# Reading a Nanobody's Grip on a Bacterial Nicotinamidase

## The surface under the binder

The target is a nicotinamidase from Bacteroidales, an enzyme that converts nicotinamide to nicotinic acid; the sequence shown may be one domain of it. The patch the binder covers is mixed. Target loops supply greasy side chains (M57, L65, W66, Y108, V141) and exposed backbone around V60, G63 and G64. Nearby helices add K112, L144, D145 and N148, so charge sits close to the nonpolar ground.

Target sequence: MRRMLLIVDPQYDFITGSLAVAGAEEAMNSLANYITESDGKYEVKVLTADSHPANHMSFVENGGLWNAHCIEGTPGAAIWQPVMRALISTQGDTILLKKGTDTATEEYSIFKNSDAAVRIKEIIRRHGIDIIDLCGIAGDVCVLDTLNDGRRLFGDGMFNVLADYSPSIDGGAPLQSAINSLQEKGR

The binder is a nanobody, numbered sequentially along the chain shown. Two of its loops do the work. In CDR2, F52 and L57 sit among nonpolar target residues, with S54 and I55 near the helices. In CDR3, R101 to R105 run along the target's 57–66 and 103–108 loops.

Starting binder sequence: QVQLVESGGGLVQAGGSLRLSCAASESLLTINTTGWFRQAPGPEREFVATIFGSIGLAYYRNSVKGRFTISRDNAKNTVYLQMNNMKPEDTAVYYCAASDRGATRSDEKYDYWGQGTQVTVSS

Computed backbone of the complex, before any changes:
Amino acid sequence: MRRMLLIVDPQYDFITGSLAVAGAEEAMNSLANYITESDGKYEVKVLTADSHPANHMSFVENGGLWNAHCIEGTPGAAIWQPVMRALISTQGDTILLKKGTDTATEEYSIFKNSDAAVRIKEIIRRHGIDIIDLCGIAGDVCVLDTLNDGRRLFGDGMFNVLADYSPSIDGGAPLQSAINSLQEKGR
Amino acid sequence: QVQLVESGGGLVQAGGSLRLSCAASESLLTINTTGWFRQAPGPEREFVATIFGSIGLAYYRNSVKGRFTISRDNAKNTVYLQMNNMKPEDTAVYYCAASDRGATRSDEKYDYWGQGTQVTVSS
Repeated sequence: MRRMLLIVDPQYDFITGSLAVAGAEEAMNSLANYITESDGKYEVKVLTADSHPANHMSFVENGGLWNAHCIEGTPGAAIWQPVMRALISTQGDTILLKKGTDTATEEYSIFKNSDAAVRIKEIIRRHGIDIIDLCGIAGDVCVLDTLNDGRRLFGDGMFNVLADYSPSIDGGAPLQSAINSLQEKGR
Repeated sequence: QVQLVESGGGLVQAGGSLRLSCAASESLLTINTTGWFRQAPGPEREFVATIFGSIGLAYYRNSVKGRFTISRDNAKNTVYLQMNNMKPEDTAVYYCAASDRGATRSDEKYDYWGQGTQVTVSS
């Protein structure tokens, strides 16, 4: 079974910064330990990252719903160091894919970014990926949207959610419902 | 082209409830974001609520939070706004809107609009 690890938005602004998610620091530190302990399990490890221009539509000051976050080139946009260190020190290629770079468009799911979607399809084909282990921040927003888009593109059997490493903004019930749906349909 | 048709408006006494419906001509699974705006007499529409994301996350204007609930039935291609404990200041024409760009409080980011339904709350 050839596996990809897909980690959604493990960035400082979602952990300790301007849009911090409850439990995210503990979850991302645990994820870093998991990556180290799972050395050799993954053919490829993919990160997604919000990389917003300063005037992005998603920010409250621009009419959006979120505090300003993950502005390109700022410390808040950086990958959580323990996670990045674990990825660099373990086997398998590490690939970073950015999203939310267009001022006028929100991309919770990496698959909404057409260039990134093409790259992920190519990675899957090139490495013969059978299973994608999905986690990151936030479980009930970006992770869930990524799961739903991914199921449409690649089928229900492709995805396994690492819920322990997927902290949620609002309790996580929507993510848990999506996980249950995968198990009922026989992933 | 997405067409949106609102229904369910009418007269209600203060403290009462009303449910608005917005029927969409295309699948709500394809439409990323749907929302409700309202306009009292005057030029400005104000944001009420939005439902977004694949599973239906919701965000509300502060003044309606806890009283209004936005929901979605994908099988019927319909978005609902349940309005409870209504107040005279809720009186407005209510518009359903949809966006291909993402969830926002800014009406200029919504690409498709219904024609509106009048809601009147008597004291």

Every structure and every effect on binding described here was computed with a structure prediction model, not measured. Each variant is compared with the template, meaning the design currently carried forward; at first, that is the starting binder.

## CDR2 and CDR3 across the patch

If we make S54G and R105G together, do we lose predicted affinity? In the template, S54 in CDR2 rests against the target's N148. R105 in CDR3 does more: its side chain hydrogen-bonds to the backbone of V60 and G64, and its own backbone pairs with that of G63.

Result: Yes, predicted affinity falls, and the template stays. The model gives no trustworthy placement, so new contacts cannot be read. Glycine has no side chain to replace arginine's hydrogen bonds, a likely factor, though the pair cannot be separated.

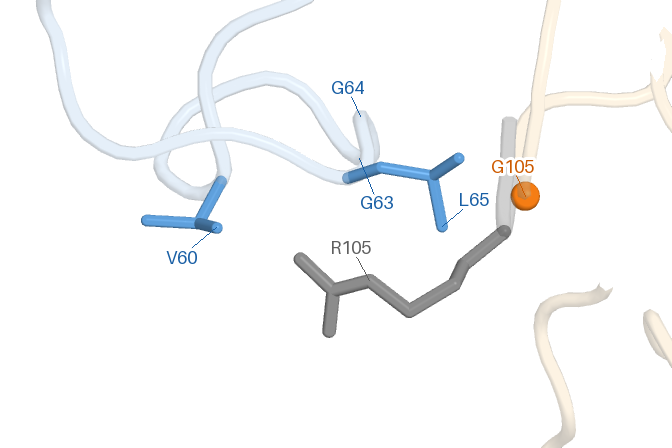
Close-up of R105G, with the old side chain in gray, the new one in orange and the target's V60, G63, G64 and L65 in blue. In every panel, a dashed line is a polar contact in that particular model; the discussion ignores those that don't recur across predictions.

With respect to the target, is the A103R variant predicted to bind more tightly than the template? A103 is a small CDR3 residue lying against the target's L65.

Result: No; predicted binding is weaker, and A103 is kept. Again the placement is too uncertain to read contacts from. Arginine is long and charged, which probably suits a spot beside a leucine poorly.

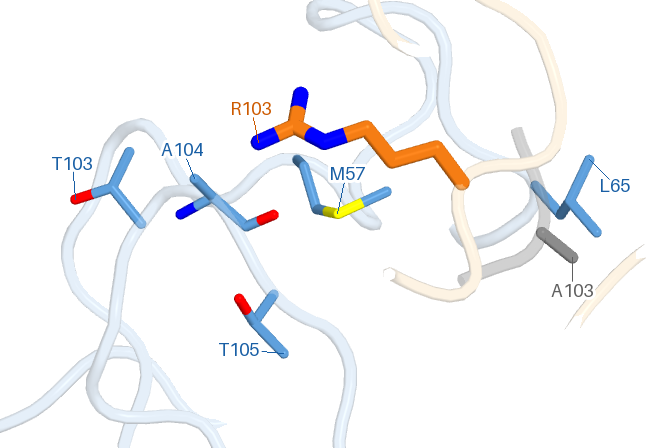
Close-up of A103R, the variant laid onto the template's pose, with the target's M57, L65, T103, A104 and T105.

If L57E were the only difference from the template, would predicted binding remain the same? L57, in CDR2, sets a nonpolar side chain against the target's V141.

Result: No, it would decrease, so L57 stays. No reliable pose emerges here either. The likely problem is a negative charge placed where the target offers a greasy valine.

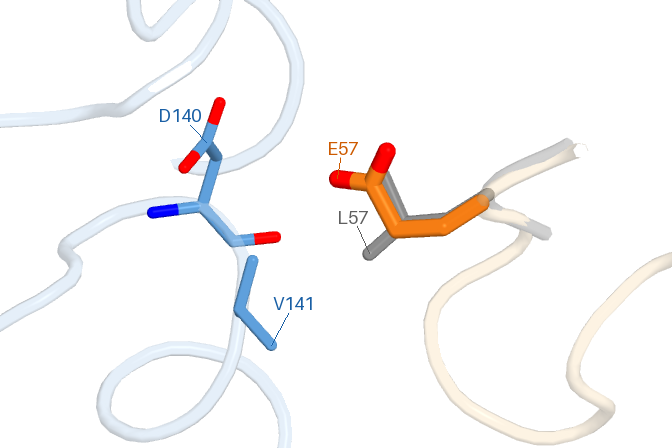
Close-up of L57E, the variant laid onto the template's pose, with the target's D140 and V141.

Can R101Y and R105L, made together, be regarded as beneficial for predicted engagement of the target? R101 joins the target's E106 backbone to backbone. R105 holds the V60–G64 stretch through both its side chain and its backbone.

Result: No, the pair is predicted to be detrimental, and neither replacement is kept. The pose is unreliable, so the cause stays open. Leucine cannot make arginine's side-chain hydrogen bonds, which may contribute, but the share of each replacement is unknown.

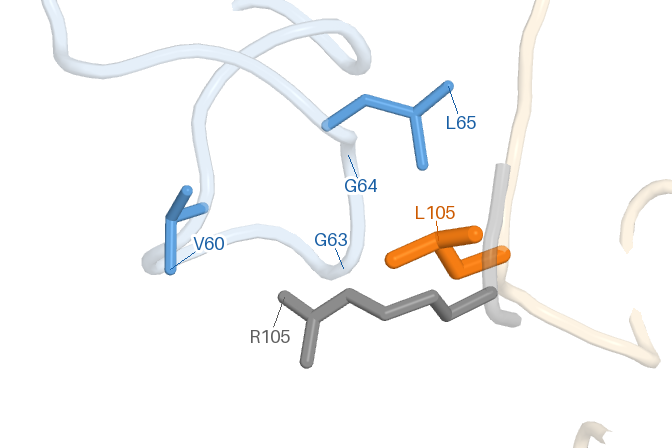
Close-up of R105L, the variant laid onto the template's pose, with the target's V60, G63, G64 and L65.

## Position 106 and position 52

How does S106L change predicted binding to the target? S106 sits near the end of the CDR3 contact stretch, where it makes only slight contact with the target's N62 and G63.

Result: It boosts predicted binding, and L106 joins the template. The new side chain lies firmly against G63. Leucine's larger nonpolar surface probably accounts for the added contact.

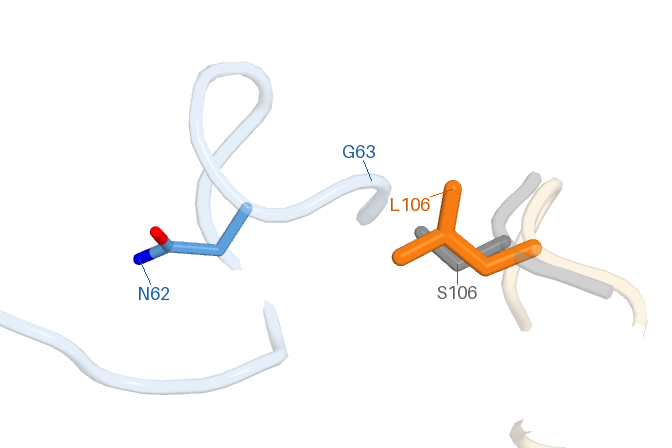
Close-up of S106L, with the target's N62 and G63.

Does F52Y undermine what the template already does well against the target? F52, in CDR2, lays its aromatic ring against the target's Y108.

Result: No, it builds on it, with a large predicted gain, and Y52 is carried forward. Y52 keeps the contact with Y108 and adds contact and a hydrogen bond with D145. Tyrosine is phenylalanine plus a hydroxyl, so the new polar link is the likely source of the gain.

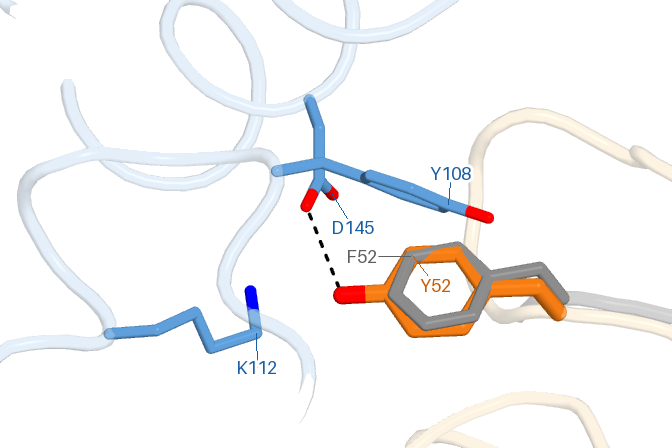
Close-up of F52Y, with the target's Y108, K112 and D145.

If we make Y52G and R105Y together, do we lose predicted affinity? Y52 now serves both Y108 and D145 on the target, while R105 hydrogen-bonds to the backbone of V60 and G63.

Result: Yes, predicted affinity falls sharply, and both replacements are dropped. G52 has no lasting contact with the target. Y105 moves to M57 and A104, the whole pose shifts, and the backbone link between the binder's R101 and the target's E106 disappears. Losing the side chain at 52 probably hurts, but the two replacements cannot be told apart.

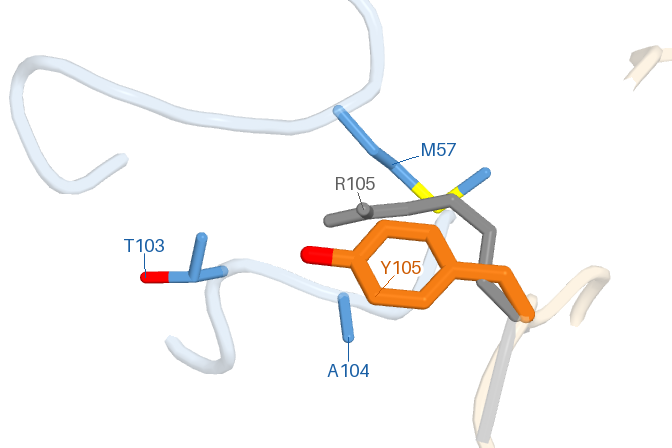
Close-up of R105Y, the template laid onto the variant's pose, with the target's M57, T103 and A104.

Is the Y52L variant predicted to bind the target more tightly than the template? The residue at stake is the same Y52, in contact with Y108 and hydrogen-bonded to D145.

Result: No; predicted binding is weaker, and Y52 stays. L52 still covers Y108 but loses D145, and the binder's L57 lets go of Y108 as well. Leucine's side chain cannot hydrogen-bond, which plausibly explains the lost link to D145.

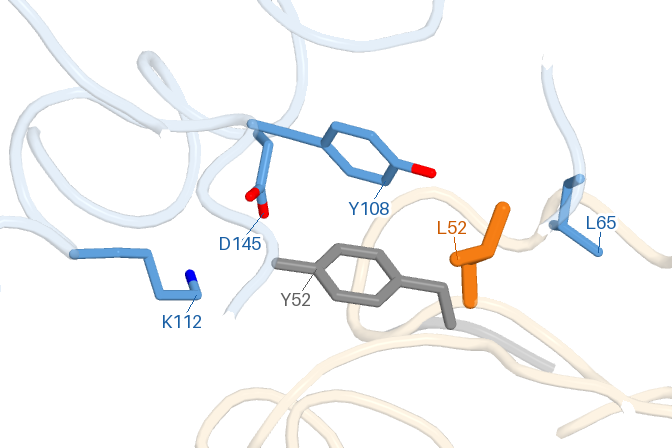
Close-up of Y52L, with the target's L65, Y108, K112 and D145.

If Y52R and L106I were the only differences from the template, would predicted binding remain the same? Y52 bridges Y108 and D145, and the binder's L106 lies against G63.

Result: No, it would decrease, and by a wide margin; the template is unchanged. The model finds no dependable pose. Isoleucine closely resembles leucine, and arginine could in principle pair with D145, so the contacts do not explain the size of this drop.

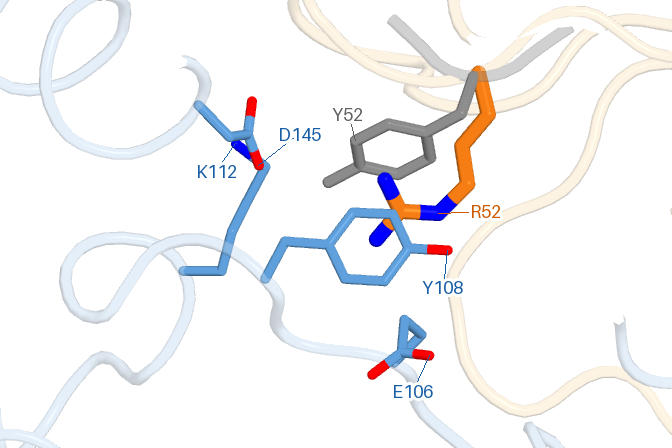
Close-up of Y52R, the variant laid onto the template's pose, with the target's E106, Y108, K112 and D145.

## The CDR3 tip and the D145 corner

Can R101Y alone be regarded as beneficial for predicted engagement of the target? R101's recorded contact is its backbone hydrogen bond with the target's E106.

Result: No, it is predicted to be strongly detrimental, and R101 stays. Y101 settles against T105 and the E106 link is gone. The pose shifts: L57 reaches L65 and Y59 reaches M57 and S58, but I55 loses Y108, L144 and D145. The bulky aromatic ring may not fit the original arrangement, and the new contacts do not appear to compensate.

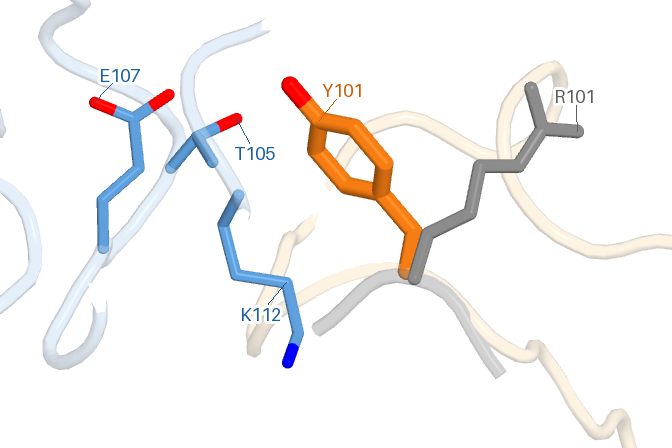
Close-up of R101Y, the template laid onto the variant's pose, with the target's T105, E107 and K112.

How does Y52K change predicted binding to the target? It trades the aromatic ring, with its contact to Y108 and hydrogen bond to D145, for a flexible, positively charged chain.

Result: It leaves predicted binding about as it is, so the template keeps Y52. K52 still touches Y108 and forms a salt bridge with D145. Opposite charges probably make up for the lost hydrogen bond.

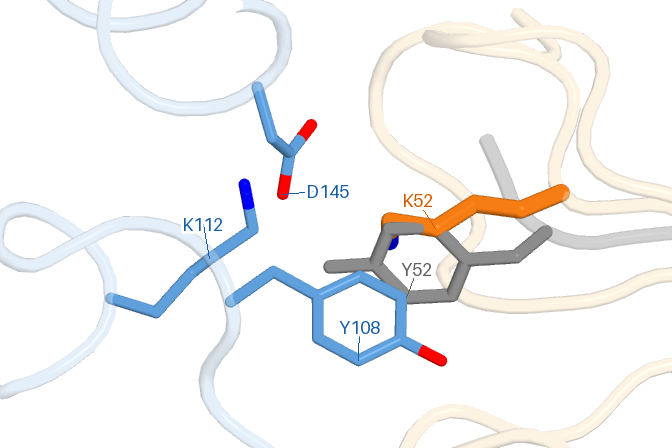
Close-up of Y52K, with the target's Y108, K112 and D145.

Do Y52G and L106E together undermine what the template already does well against the target? They replace the side chain facing Y108 and D145 and the one resting on G63.

Result: Yes, they undermine it badly by prediction, and neither is kept. G52 has no steady contact. The binder's new E106 touches the target's A104 but sits close to D102, where two negative charges should repel. In the shifted pose S54 gains L144 and a backbone hydrogen bond to D145, and L57 gains L65, while I55 loses Y108, L144 and D145. The damage cannot be divided between the two replacements.

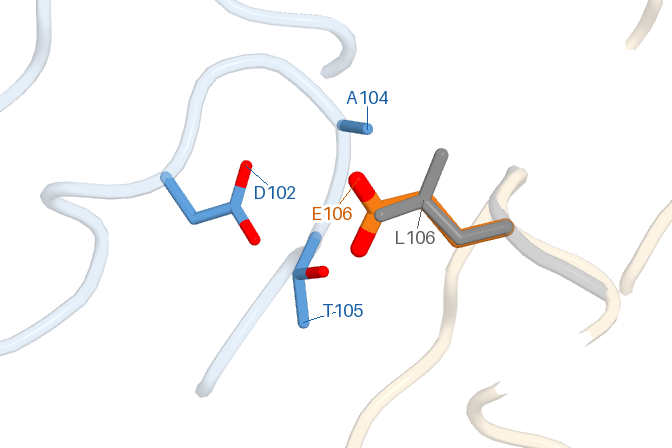
Close-up of L106E, the template laid onto the variant's pose, with the target's D102, A104 and T105.

If we make G102S, do we lose predicted affinity? G102 lies between R101 and A103 in CDR3, with only light contact to the target's M57 and E106.

Result: Yes, predicted affinity falls far, and G102 stays. S102 itself makes only faint contact with E106 and K112. The pose shifts, however, costing R101 its backbone bond to E106 and R105 its side-chain bond to the backbone of G63. Even a small added side chain may be too much here.

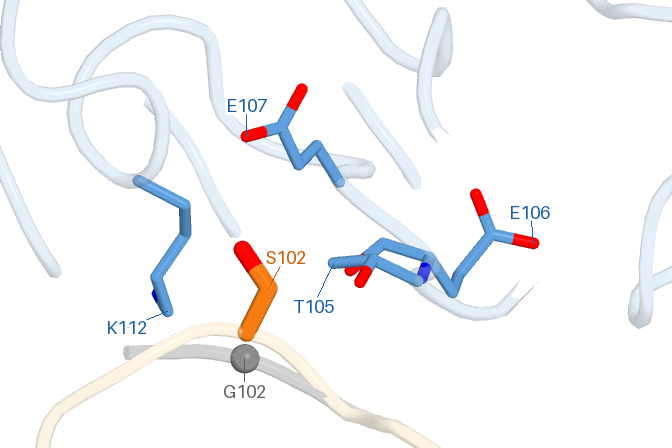
Close-up of G102S, the template laid onto the variant's pose, with the target's T105, E106, E107 and K112.

Is the Y52R variant, without any other replacement, predicted to bind the target more tightly than the template? Y52 still holds Y108 and D145.

Result: No; predicted binding is weaker, and Y52 remains. R52 touches Y108 and forms a salt bridge with D145, but it also comes near the positively charged K112. That repulsion may offset the benefit of the salt bridge.

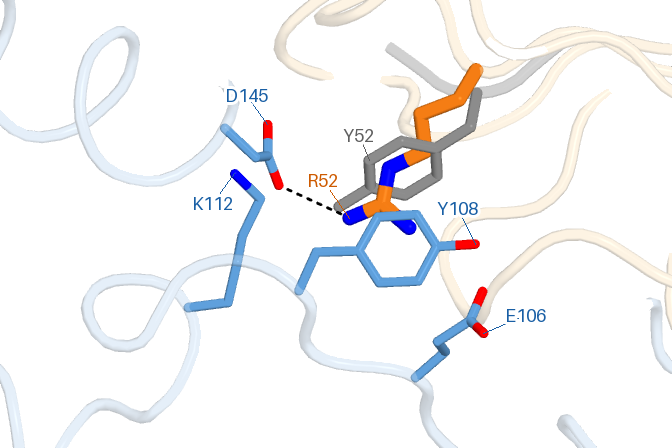
Close-up of Y52R, with the target's E106, Y108, K112 and D145.

## The L65 and M57 side of CDR3

If A103P and K109R were the only differences from the template, would predicted binding remain the same? A103 lies against L65, while K109, farther along CDR3, has no steady contact with the target.

Result: No, it would increase, and both replacements are carried forward. P103 touches Y108 as well as L65, and R109 reaches M57. L57 gains L65, while I55 gives up Y108. The wider contact with nonpolar target residues probably helps, but the two contributions are not separated.

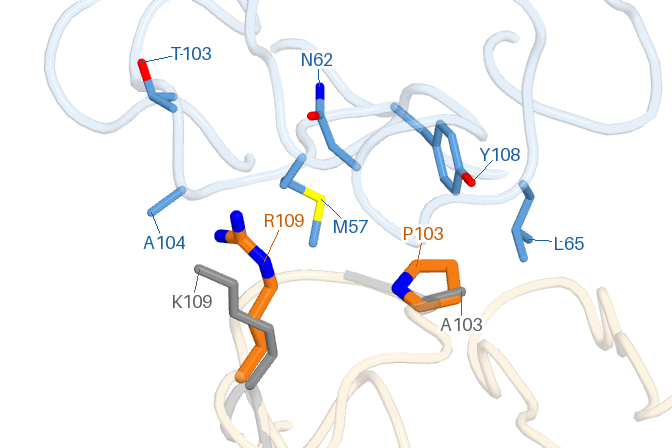
Close-up of A103P and K109R, with the target's M57, N62, L65, T103, A104 and Y108.

## The finished interface

This last variant is the overall best by prediction, far ahead of the starting binder. It carries F52Y, A103P, S106L and K109R.

Final binder sequence: QVQLVESGGGLVQAGGSLRLSCAASESLLTINTTGWFRQAPGPEREFVATIYGSIGLAYYRNSVKGRFTISRDNAKNTVYLQMNNMKPEDTAVYYCAASDRGPTRLDERYDYWGQGTQVTVSS

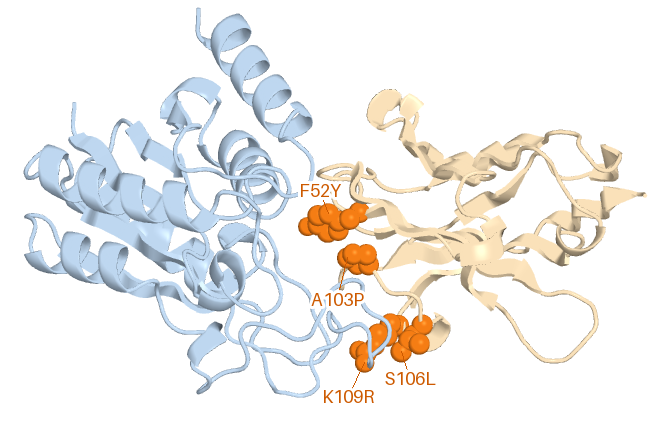
The whole final complex, with the target in pale blue, the binder in pale orange and the side chains that differ from the start as orange spheres.

## What this target wants from a binder

The predictions favor a position 52 that covers Y108 and also satisfies D145. Tyrosine does both, and lysine does about as well. Phenylalanine and leucine lack the polar link, and arginine comes too near K112. Glycine also fared badly, though only alongside other replacements.

Around L65, Y108 and V141, the predictions favor nonpolar side chains: leucine at 57 rather than glutamate, and a compact residue at 103 rather than arginine. Proline at 103 looks promising, as does arginine at 109 near M57, but they were tried only as a pair.

In CDR3, R101 and G102 are best left alone, since R101Y and G102S each cost a great deal by prediction. R105 appears valuable for its bonds to the target's backbone around V60 and G63; glycine, leucine and tyrosine all accompanied losses there, though never as lone replacements. At 106, leucine is favored over serine, while isoleucine and glutamate remain unresolved because position 52 changed with them.

What to avoid, then, is a charge set against the greasy patch, a positive charge crowding K112, and changes at the CDR3 tip that shift the whole pose.